The target is a bacterial four helix bundle protein: MKNIAAEKSYAFAVKIVQLCRKTSDLHRESVLTRQLLRSGTSIGANVEEAIGGQSRRDFASKIGIAYKEARETHYWLRLLQDSGIIEEETARRYLEDCQELKRILAATLLTINGTRSR

The starting binder is a nanobody, numbered sequentially along its chain: EVQLVESGGGLVKPGGSLRLSCAASGFAVSTLIMAWFRQAPGKEREFVSAIFREGSTDYADSVKGRFTISRDNAKNSLYLQMNSLRAEDTAVYYCAAVDDRRVPNEEFYWGQGTLVTVSS

Modelled complex:
């Protein structure tokens, strides 16, 4: 069954693994790379957990966590770009993908949370 | 204080068009996610459309291709252009603002709603 958030977050996770491996090898930077790896792969992990969840509340909670991880990932990507650790053109592509995920997750939360009573 | 005031609702025949407006005060519309929701009689409030801080948009499947969300930062206003209206679009339409920086505990700010009736 098709799930756009799951597909794109998994594809993004694969790209993040590749970026982190290359960055660690090239610049021998492991501390910031580890942070990016954790947050960038956690987006899809939380989306998968949300899909397997048993309630609307559990689903919303896990999507919310995925969204927070996407915001953190966006921060690490900007930091690596601005510090010169990753090339600006490479960072741009990852930042675009990350922003797309943020929009998808935010739209999902709007649908779920906007239908509930205050 | 955040305030949202909708206008432009009314009675329209199927196939017709209507433009909703939402005047915002207490914040700049570019700094939050702006959205339209609707609630038909006896139904849950449902998502219609959103415009995100960077300007990208999203739509519920039921309105894609017929509705267009936009904002005017100079007038601090949100709009919903509704074309090819159907009876199922009959609802009270709500303007909403959402601070996604507080996810998952985001707060929704709601307008009072404007009624759209699509009837022969």
């Amino acid at each position: 069954m098709k799930n756009i958030a799951a597909e794109k977050s998994y594809a993004f996770a694969v790209k993040i693994v590749q970026l982190c491996r290359k960055t660690s090898d090239l610049h021998r930077e492991s501390v910031l790379t580890r942070q990016l790896l954790r947050s960038g792969t956690s987006i899809g992990a939380n989306v998968e957990e949300a899909i397997g969840g048993q309630s609307r509340r559990d689903f919303a909670s896990k999507i919310g966590i995925a969204y927070k991880e996407a915001r953190e990932t966006h921060y690490w990507l900007r930091l690596l770009q601005d510090s010169g650790i990753i090339e600006e053109e490479t960072a741009r592509r990852y930042l675009e993908d990350c922003q797309e995920l943020k929009r998808i997750l935010a739209a999902t939360l709007l649908t779920i949370n906007g239908t509930r009573s205050r | 204080e955040v305030q949202l005031v909708e206008s432009g609702g009314g009675l329209v025949k199927p196939g017709g068009s209507l433009r909703l407006s939402c005047a915002a005060s207490g914040f700049a519309v570019s700094t939050l996610i702006m959205a339209w929701f609707r609630q038909a009689p006896g139904k849950e409030r449902e998502f219609v459309s959103a415009i995100f801080r960077e300007g990208s948009t999203d739509y519920a499947d039921s309105v894609k291709g017929r509705f267009t969300i936009s904002r005017d930062n100079a007038k601090n206003s949100l709009y919903l252009q509704m074309n090819s209206l159907r009876a199922e679009d009959t609802a009270v339409y709500y303007c909403a603002a959402v601070d996604d920086r507080r996810v998952p505990n985001e707060e929704f700010y709601w307008g009072q709603g404007t009624l759209v009736t699509v009837s022969s």

Nothing here was measured at the bench; the structures and all effects on binding are a model's predictions.

## Variant 1: S56G

S56, in the binder's CDR2 loop, rested against target R103. With S56G, the binder was expected to bind more tightly, and this variant became the running best. Glycine only grazed R103. Having no side chain, it may have relieved crowding beside the arginine or let the loop bend more comfortably.

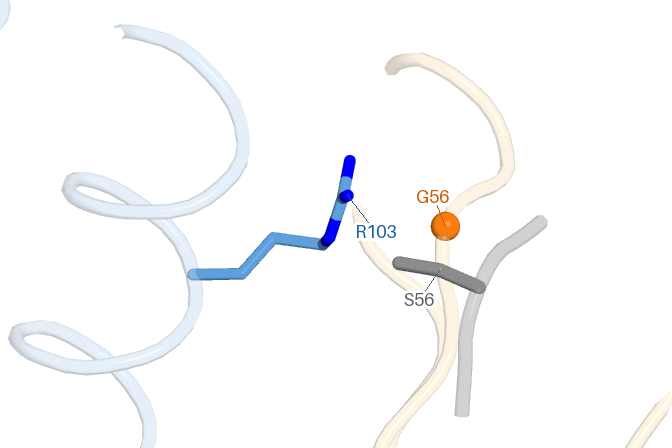
S56G beside target R103, with the old side chain in gray, the new residue in orange and the target in blue. Each close-up shows one of several predicted models, with close polar atoms joined by dashes; the text counts only contacts that most of the models share.

## Variant 2: F108Y

F108, in CDR3, packed against target L110, N113, G114 and S117. Relative to the running best, F108Y was predicted to disfavor complex formation. Tyrosine kept only L110 and N113, and binder R45 lost hydrogen bonds to target T115 and S117, although CDR3 gained contacts elsewhere. The added hydroxyl may have fitted poorly at the end of the target helix.

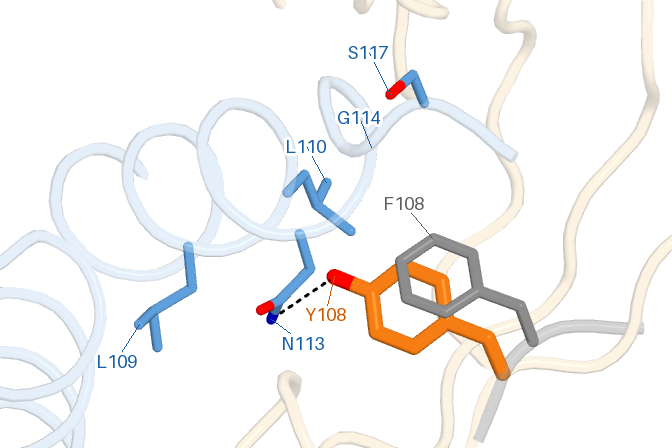
F108Y with target L110, N113, G114 and S117.

## Variant 3: E106I

E106, in CDR3, formed a hydrogen bond with target N113. E106I weakened predicted binding. Isoleucine packed against target L109 but gave up N113, and binder E44 and R45 lost their contacts with target T115. The new hydrophobic contact apparently did not repay those losses.

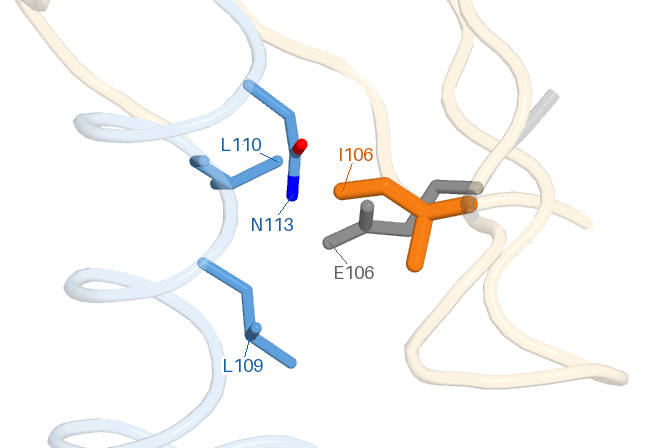
E106I with target L109, L110 and N113.

## Variant 4: D100N

D100, in CDR3, lay against target Y67 and hydrogen-bonded to it. The D100N change hurt predicted binding badly. The model could not place this binder reliably, so there were no contacts to explain why swapping a carboxylate for a similarly sized amide cost so much.

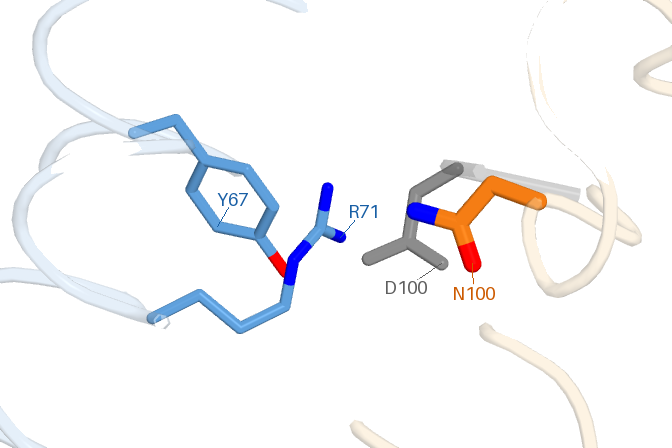
D100N laid onto the earlier design's pose, with target Y67 and R71.

## Variant 5: F52S

F52, in CDR2, covered target R103, A106 and L110. With F52S, the binder was expected to bind less tightly. Serine reached only R103, and the binder shifted, bringing its D58 near the like charge of target E100. The ring had probably helped seat the binder on this largely nonpolar stretch of helix.

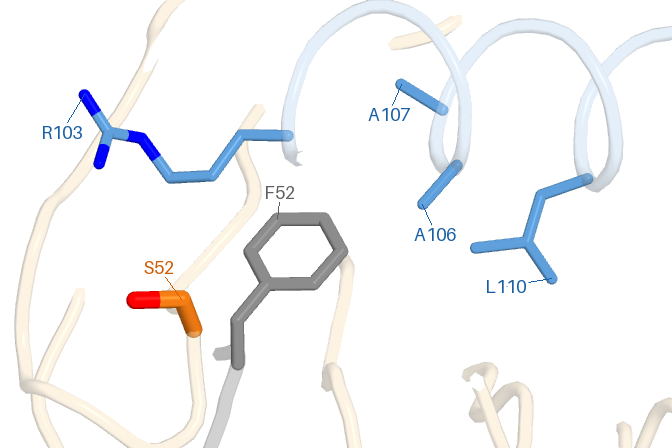
F52S with target R103, A106, A107 and L110.

## Variant 6: V98K

V98, in CDR3, sat against target L110. Relative to the running best, V98K seemed in the model to strongly disfavor complex formation. No dependable structure of the complex emerged. A likely cause was that a long, charged side chain could not fit among the hydrophobic binder residues surrounding L110.

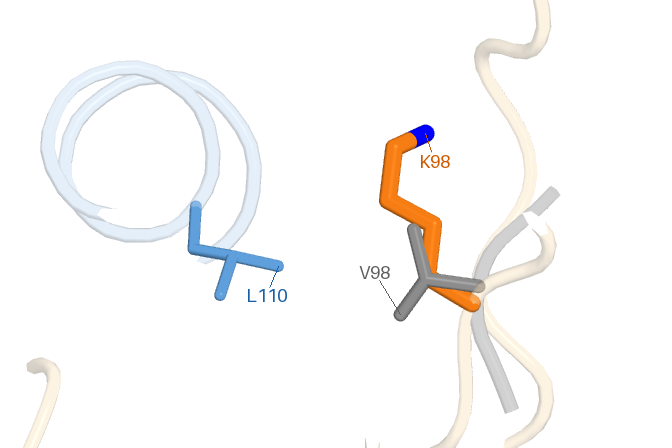
V98K with target L110.

## Variant 7: D58I

D58, in CDR2, touched target A107. D58I had essentially no effect on predicted binding and was not kept. Isoleucine held on to A107 and added target R103, while binder D100 stopped packing on target Y67. The gains and losses may have cancelled.

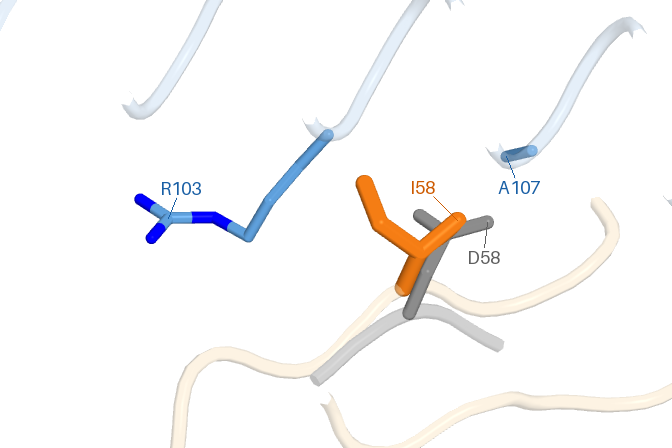
D58I with target R103 and A107.

## Variant 8: F52L

This mutation replaced the CDR2 ring lying on target R103, A106 and L110 with leucine. The F52L change was computed to hurt binding severely, and the binder's placement became uncertain. Hydrophobicity alone thus seemed insufficient here, with the broad, flat ring probably mattering. Why leucine fared worse than serine was unclear.

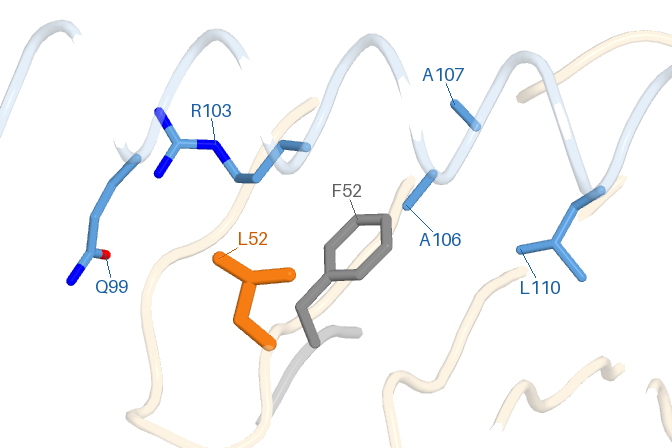
F52L with target R103, A106, A107 and L110.

## Variant 9: F108L

Binder F108 spanned target L110, N113, G114 and S117. With F108L, the binder was expected to bind less tightly. Leucine only brushed L110, and binder R45 lost its hydrogen bonds to target G114, T115 and S117. In this design, the ring may have steadied the neighboring framework contacts.

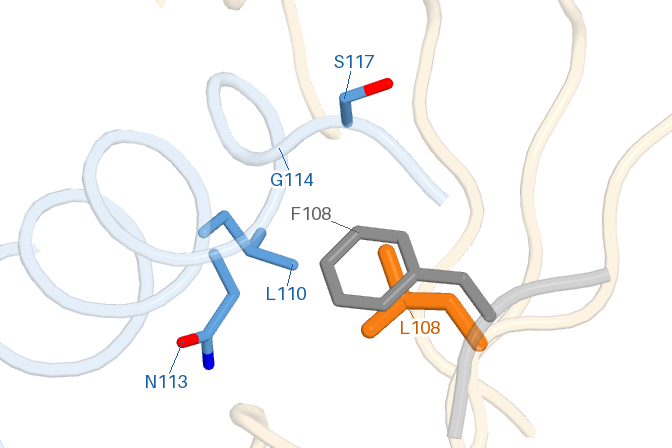
F108L with target L110, N113, G114 and S117.

## Variant 10: G56I

G56, carried in CDR2 since the first variant, scarcely touched target R103. Relative to the running best, G56I was predicted to strongly disfavor complex formation. Isoleucine did pack on R103, but binder E54 lost target Q99 and binder D58 lost target A107. A bulky, branched residue probably distorted the loop, gaining a contact at its neighbors' expense.

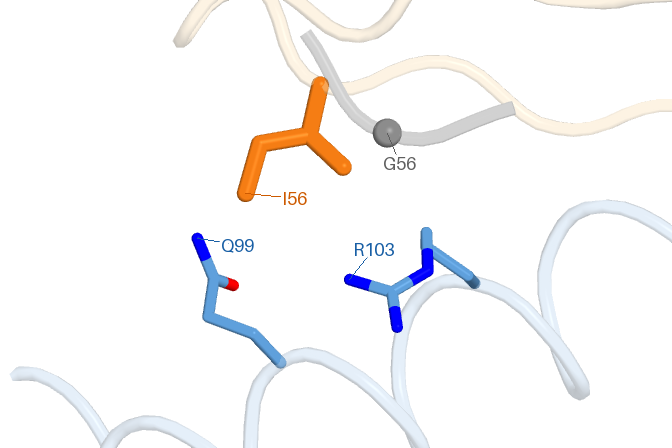
G56I with target Q99 and R103.

## Variant 11: E106K

Binder E106 still supplied its hydrogen bond to target N113. E106K, a charge reversal, weakened binding in the model. Lysine found no lasting partner on the target, and binder R45 and F108 both lost contact with target S117. As with isoleucine, leaving N113 without adequate compensation was a plausible cause.

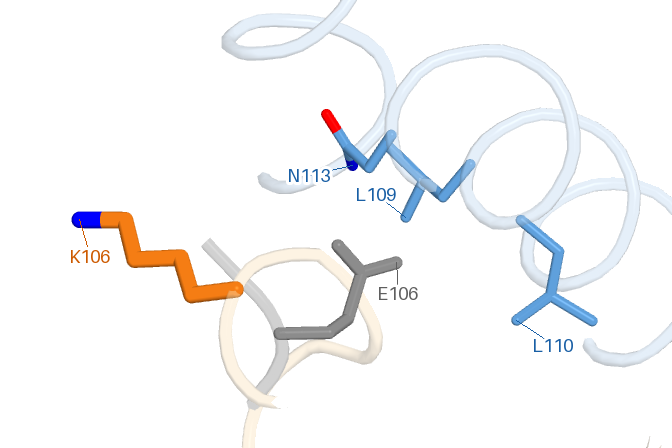
E106K with target L109, L110 and N113.

## Variant 12: D100K

Here lysine replaced the CDR3 aspartate that packed on and hydrogen-bonded to target Y67. The D100K change hurt predicted binding greatly. A positive charge near target R71 may have been unfavorable, but no trustworthy bound structure was available to check that idea.

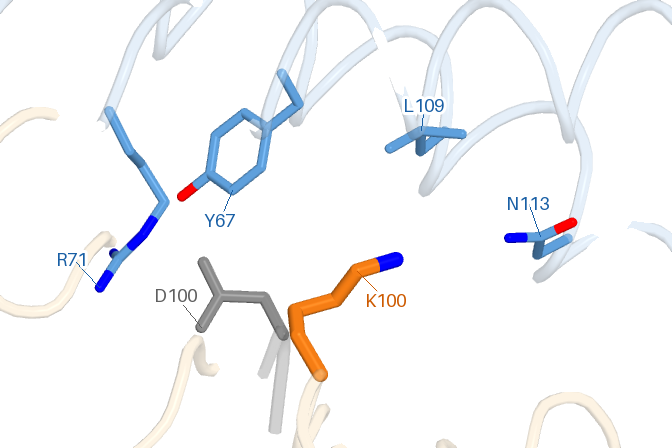
D100K with target Y67, R71, L109 and N113.

## Variant 13: D58M

Binder D58 contacted only target A107. With D58M, the binder was expected to bind far more tightly, and the mutation joined S56G in the running best. Methionine packed against target R103, I104 and A107. Its long, flexible, nonpolar chain reached I104, which isoleucine had not, and that probably explained the difference between them.

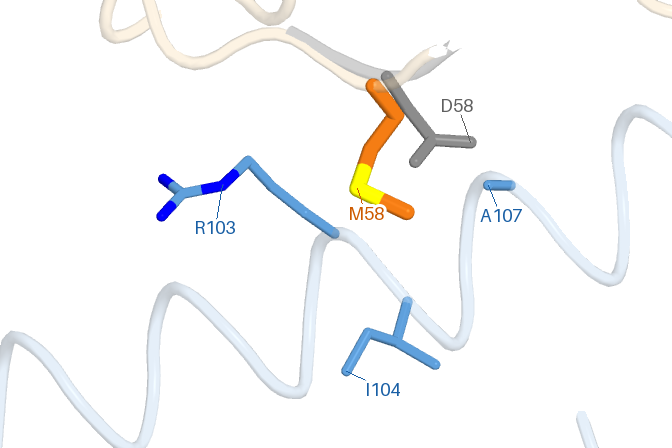
D58M with target R103, I104 and A107.

## Variant 14: I33L

I33, in CDR1, made only glancing contact with target L110. Relative to the running best, I33L seemed in the model to disfavor complex formation. Leucine packed more fully on L110, but binder D100 lost its packing on target Y67, and binder V103 lost target K68. The altered branching may have nudged CDR3 out of place.

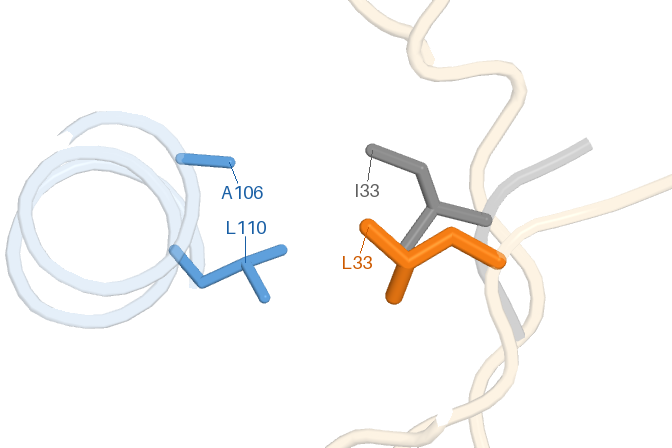
I33L with target A106 and L110.

## Variant 15: D100F

Binder D100 packed on and hydrogen-bonded to target Y67, while its backbone bonded to target R71. D100F had no appreciable effect on predicted binding, so aspartate stayed. Phenylalanine kept the backbone bond and packed on target Y67, A106, L109 and L110. That packing plausibly made up for the lost hydrogen bond, suggesting that a negative charge was not essential in this design.

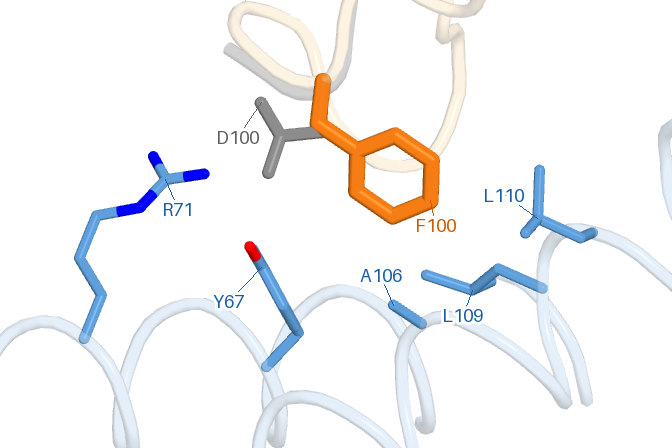
D100F with target Y67, R71, A106, L109 and L110.

## Variant 16: V103I

V103, in CDR3, nestled among target G64, Y67, K68 and L109, with a backbone hydrogen bond to K68. The V103I change was about neutral for predicted binding and was set aside. Isoleucine retained Y67 and L109, its backbone bonded to target R71 instead, and binder P104 took over G64 and K68. The loop apparently absorbed the extra bulk by rearranging.

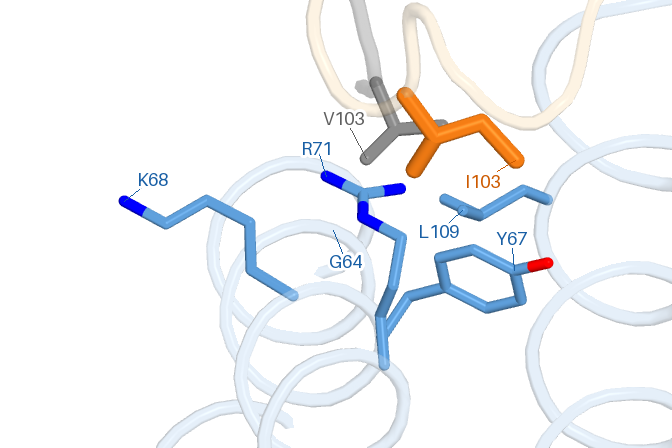
V103I with target G64, Y67, K68, R71 and L109.

## Variant 17: P104N

P104, in CDR3, touched target A60 and S61, and its backbone hydrogen-bonded to target N113. With P104N, the binder was expected to bind about as tightly, and proline was retained. Asparagine packed on target L109, binder R101 moved against target R71, and binder V98 lost target L110. CDR3 seemed able to adopt several arrangements of similar merit.

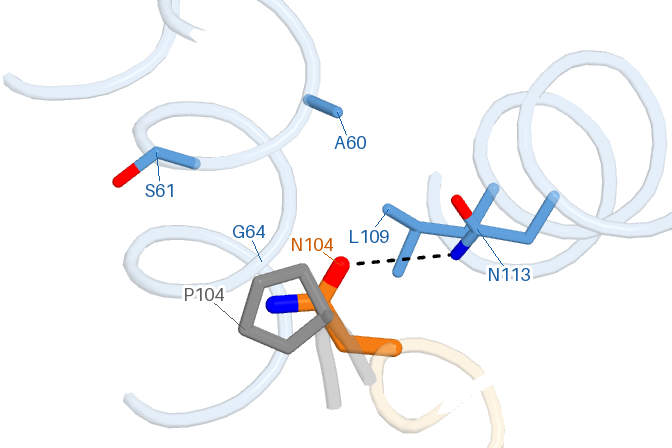
P104N with target A60, S61, L109 and N113.

## Variant 18: E106M

Binder E106 lay against target L109 and hydrogen-bonded to target N113. Relative to the running best, E106M was predicted to favor complex formation, and it was carried forward. Methionine packed on target A106, L109 and L110 and bonded to N113 through its backbone, though binder E54 lost a hydrogen bond to target Q99. Unlike isoleucine or lysine, it combined broader hydrophobic packing with a link to N113, the likely source of its advantage.

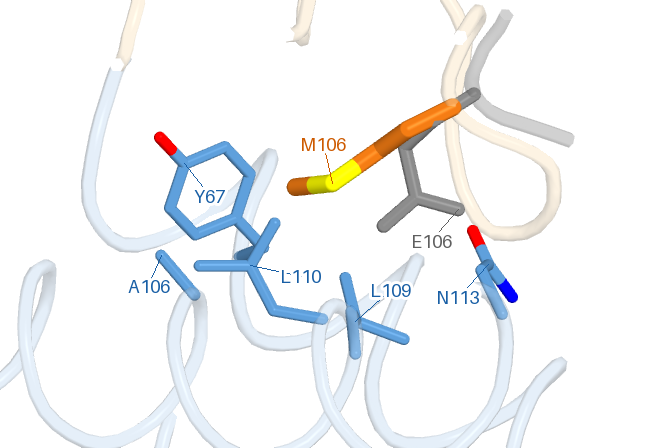
E106M with target A106, L109, L110 and N113.

## Variant 19: F108I

Binder F108 rested on target L110, N113 and G114. F108I left predicted binding about unchanged and was not adopted. Isoleucine touched only N113, while binder E54 regained its bond to target Q99. The contacts did not clearly explain this tolerance, although binder M106, now also covering L110, may have made the ring less important.

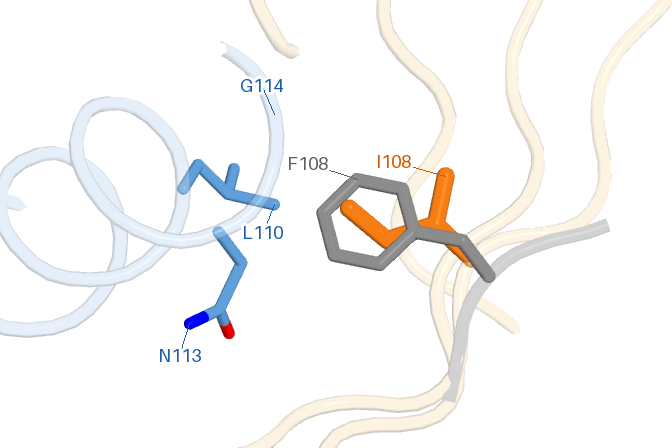
F108I with target L110, N113 and G114.

## The design and its target

The best design overall was variant 18, carrying S56G/D58M/E106M. Its interface was modelled with confidence, and it was predicted to bind far better than the start.

Its sequence: EVQLVESGGGLVKPGGSLRLSCAASGFAVSTLIMAWFRQAPGKEREFVSAIFREGGTMYADSVKGRFTISRDNAKNSLYLQMNSLRAEDTAVYYCAAVDDRRVPNMEFYWGQGTLVTVSS

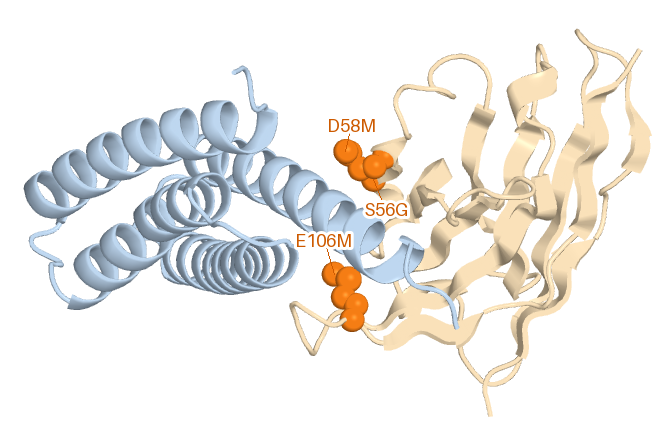
The whole final complex, with the target in pale blue, the binder in pale orange and the side chains that differ from the start as orange spheres.

The predictions favored a binder that covered the target helix from R103 to G114 with hydrophobic side chains. Binder F37, F47, V98, M106 and F108 surrounded target L110, while binder F52 and M58 extended the cover toward target R103. Polar contacts flanked this patch: binder E54 formed a salt bridge with target R103, binder R45 bonded to the backbone of target G114, and binder D100 engaged target Y67 and R71.

On the binder, the model preferred methionine's reach and flexibility at 58 and 106, phenylalanine's ring at 52, glycine at 56, nonpolar valine at 98 and isoleucine over leucine at 33. Position 100 accepted either a hydrogen-bonding aspartate or a well-packed phenylalanine, and 103 and 104 each tolerated the one replacement tried. Nothing surpassed phenylalanine at 108, though isoleucine matched it in the design carrying both methionines.

The predictions argued against bulk at binder position 56, serine or leucine at 52, lysine at 98, 100 or 106, asparagine at 100, isoleucine at 106, and tyrosine or leucine at 108. Added packing tended to be favored when the rest of the interface stayed largely intact.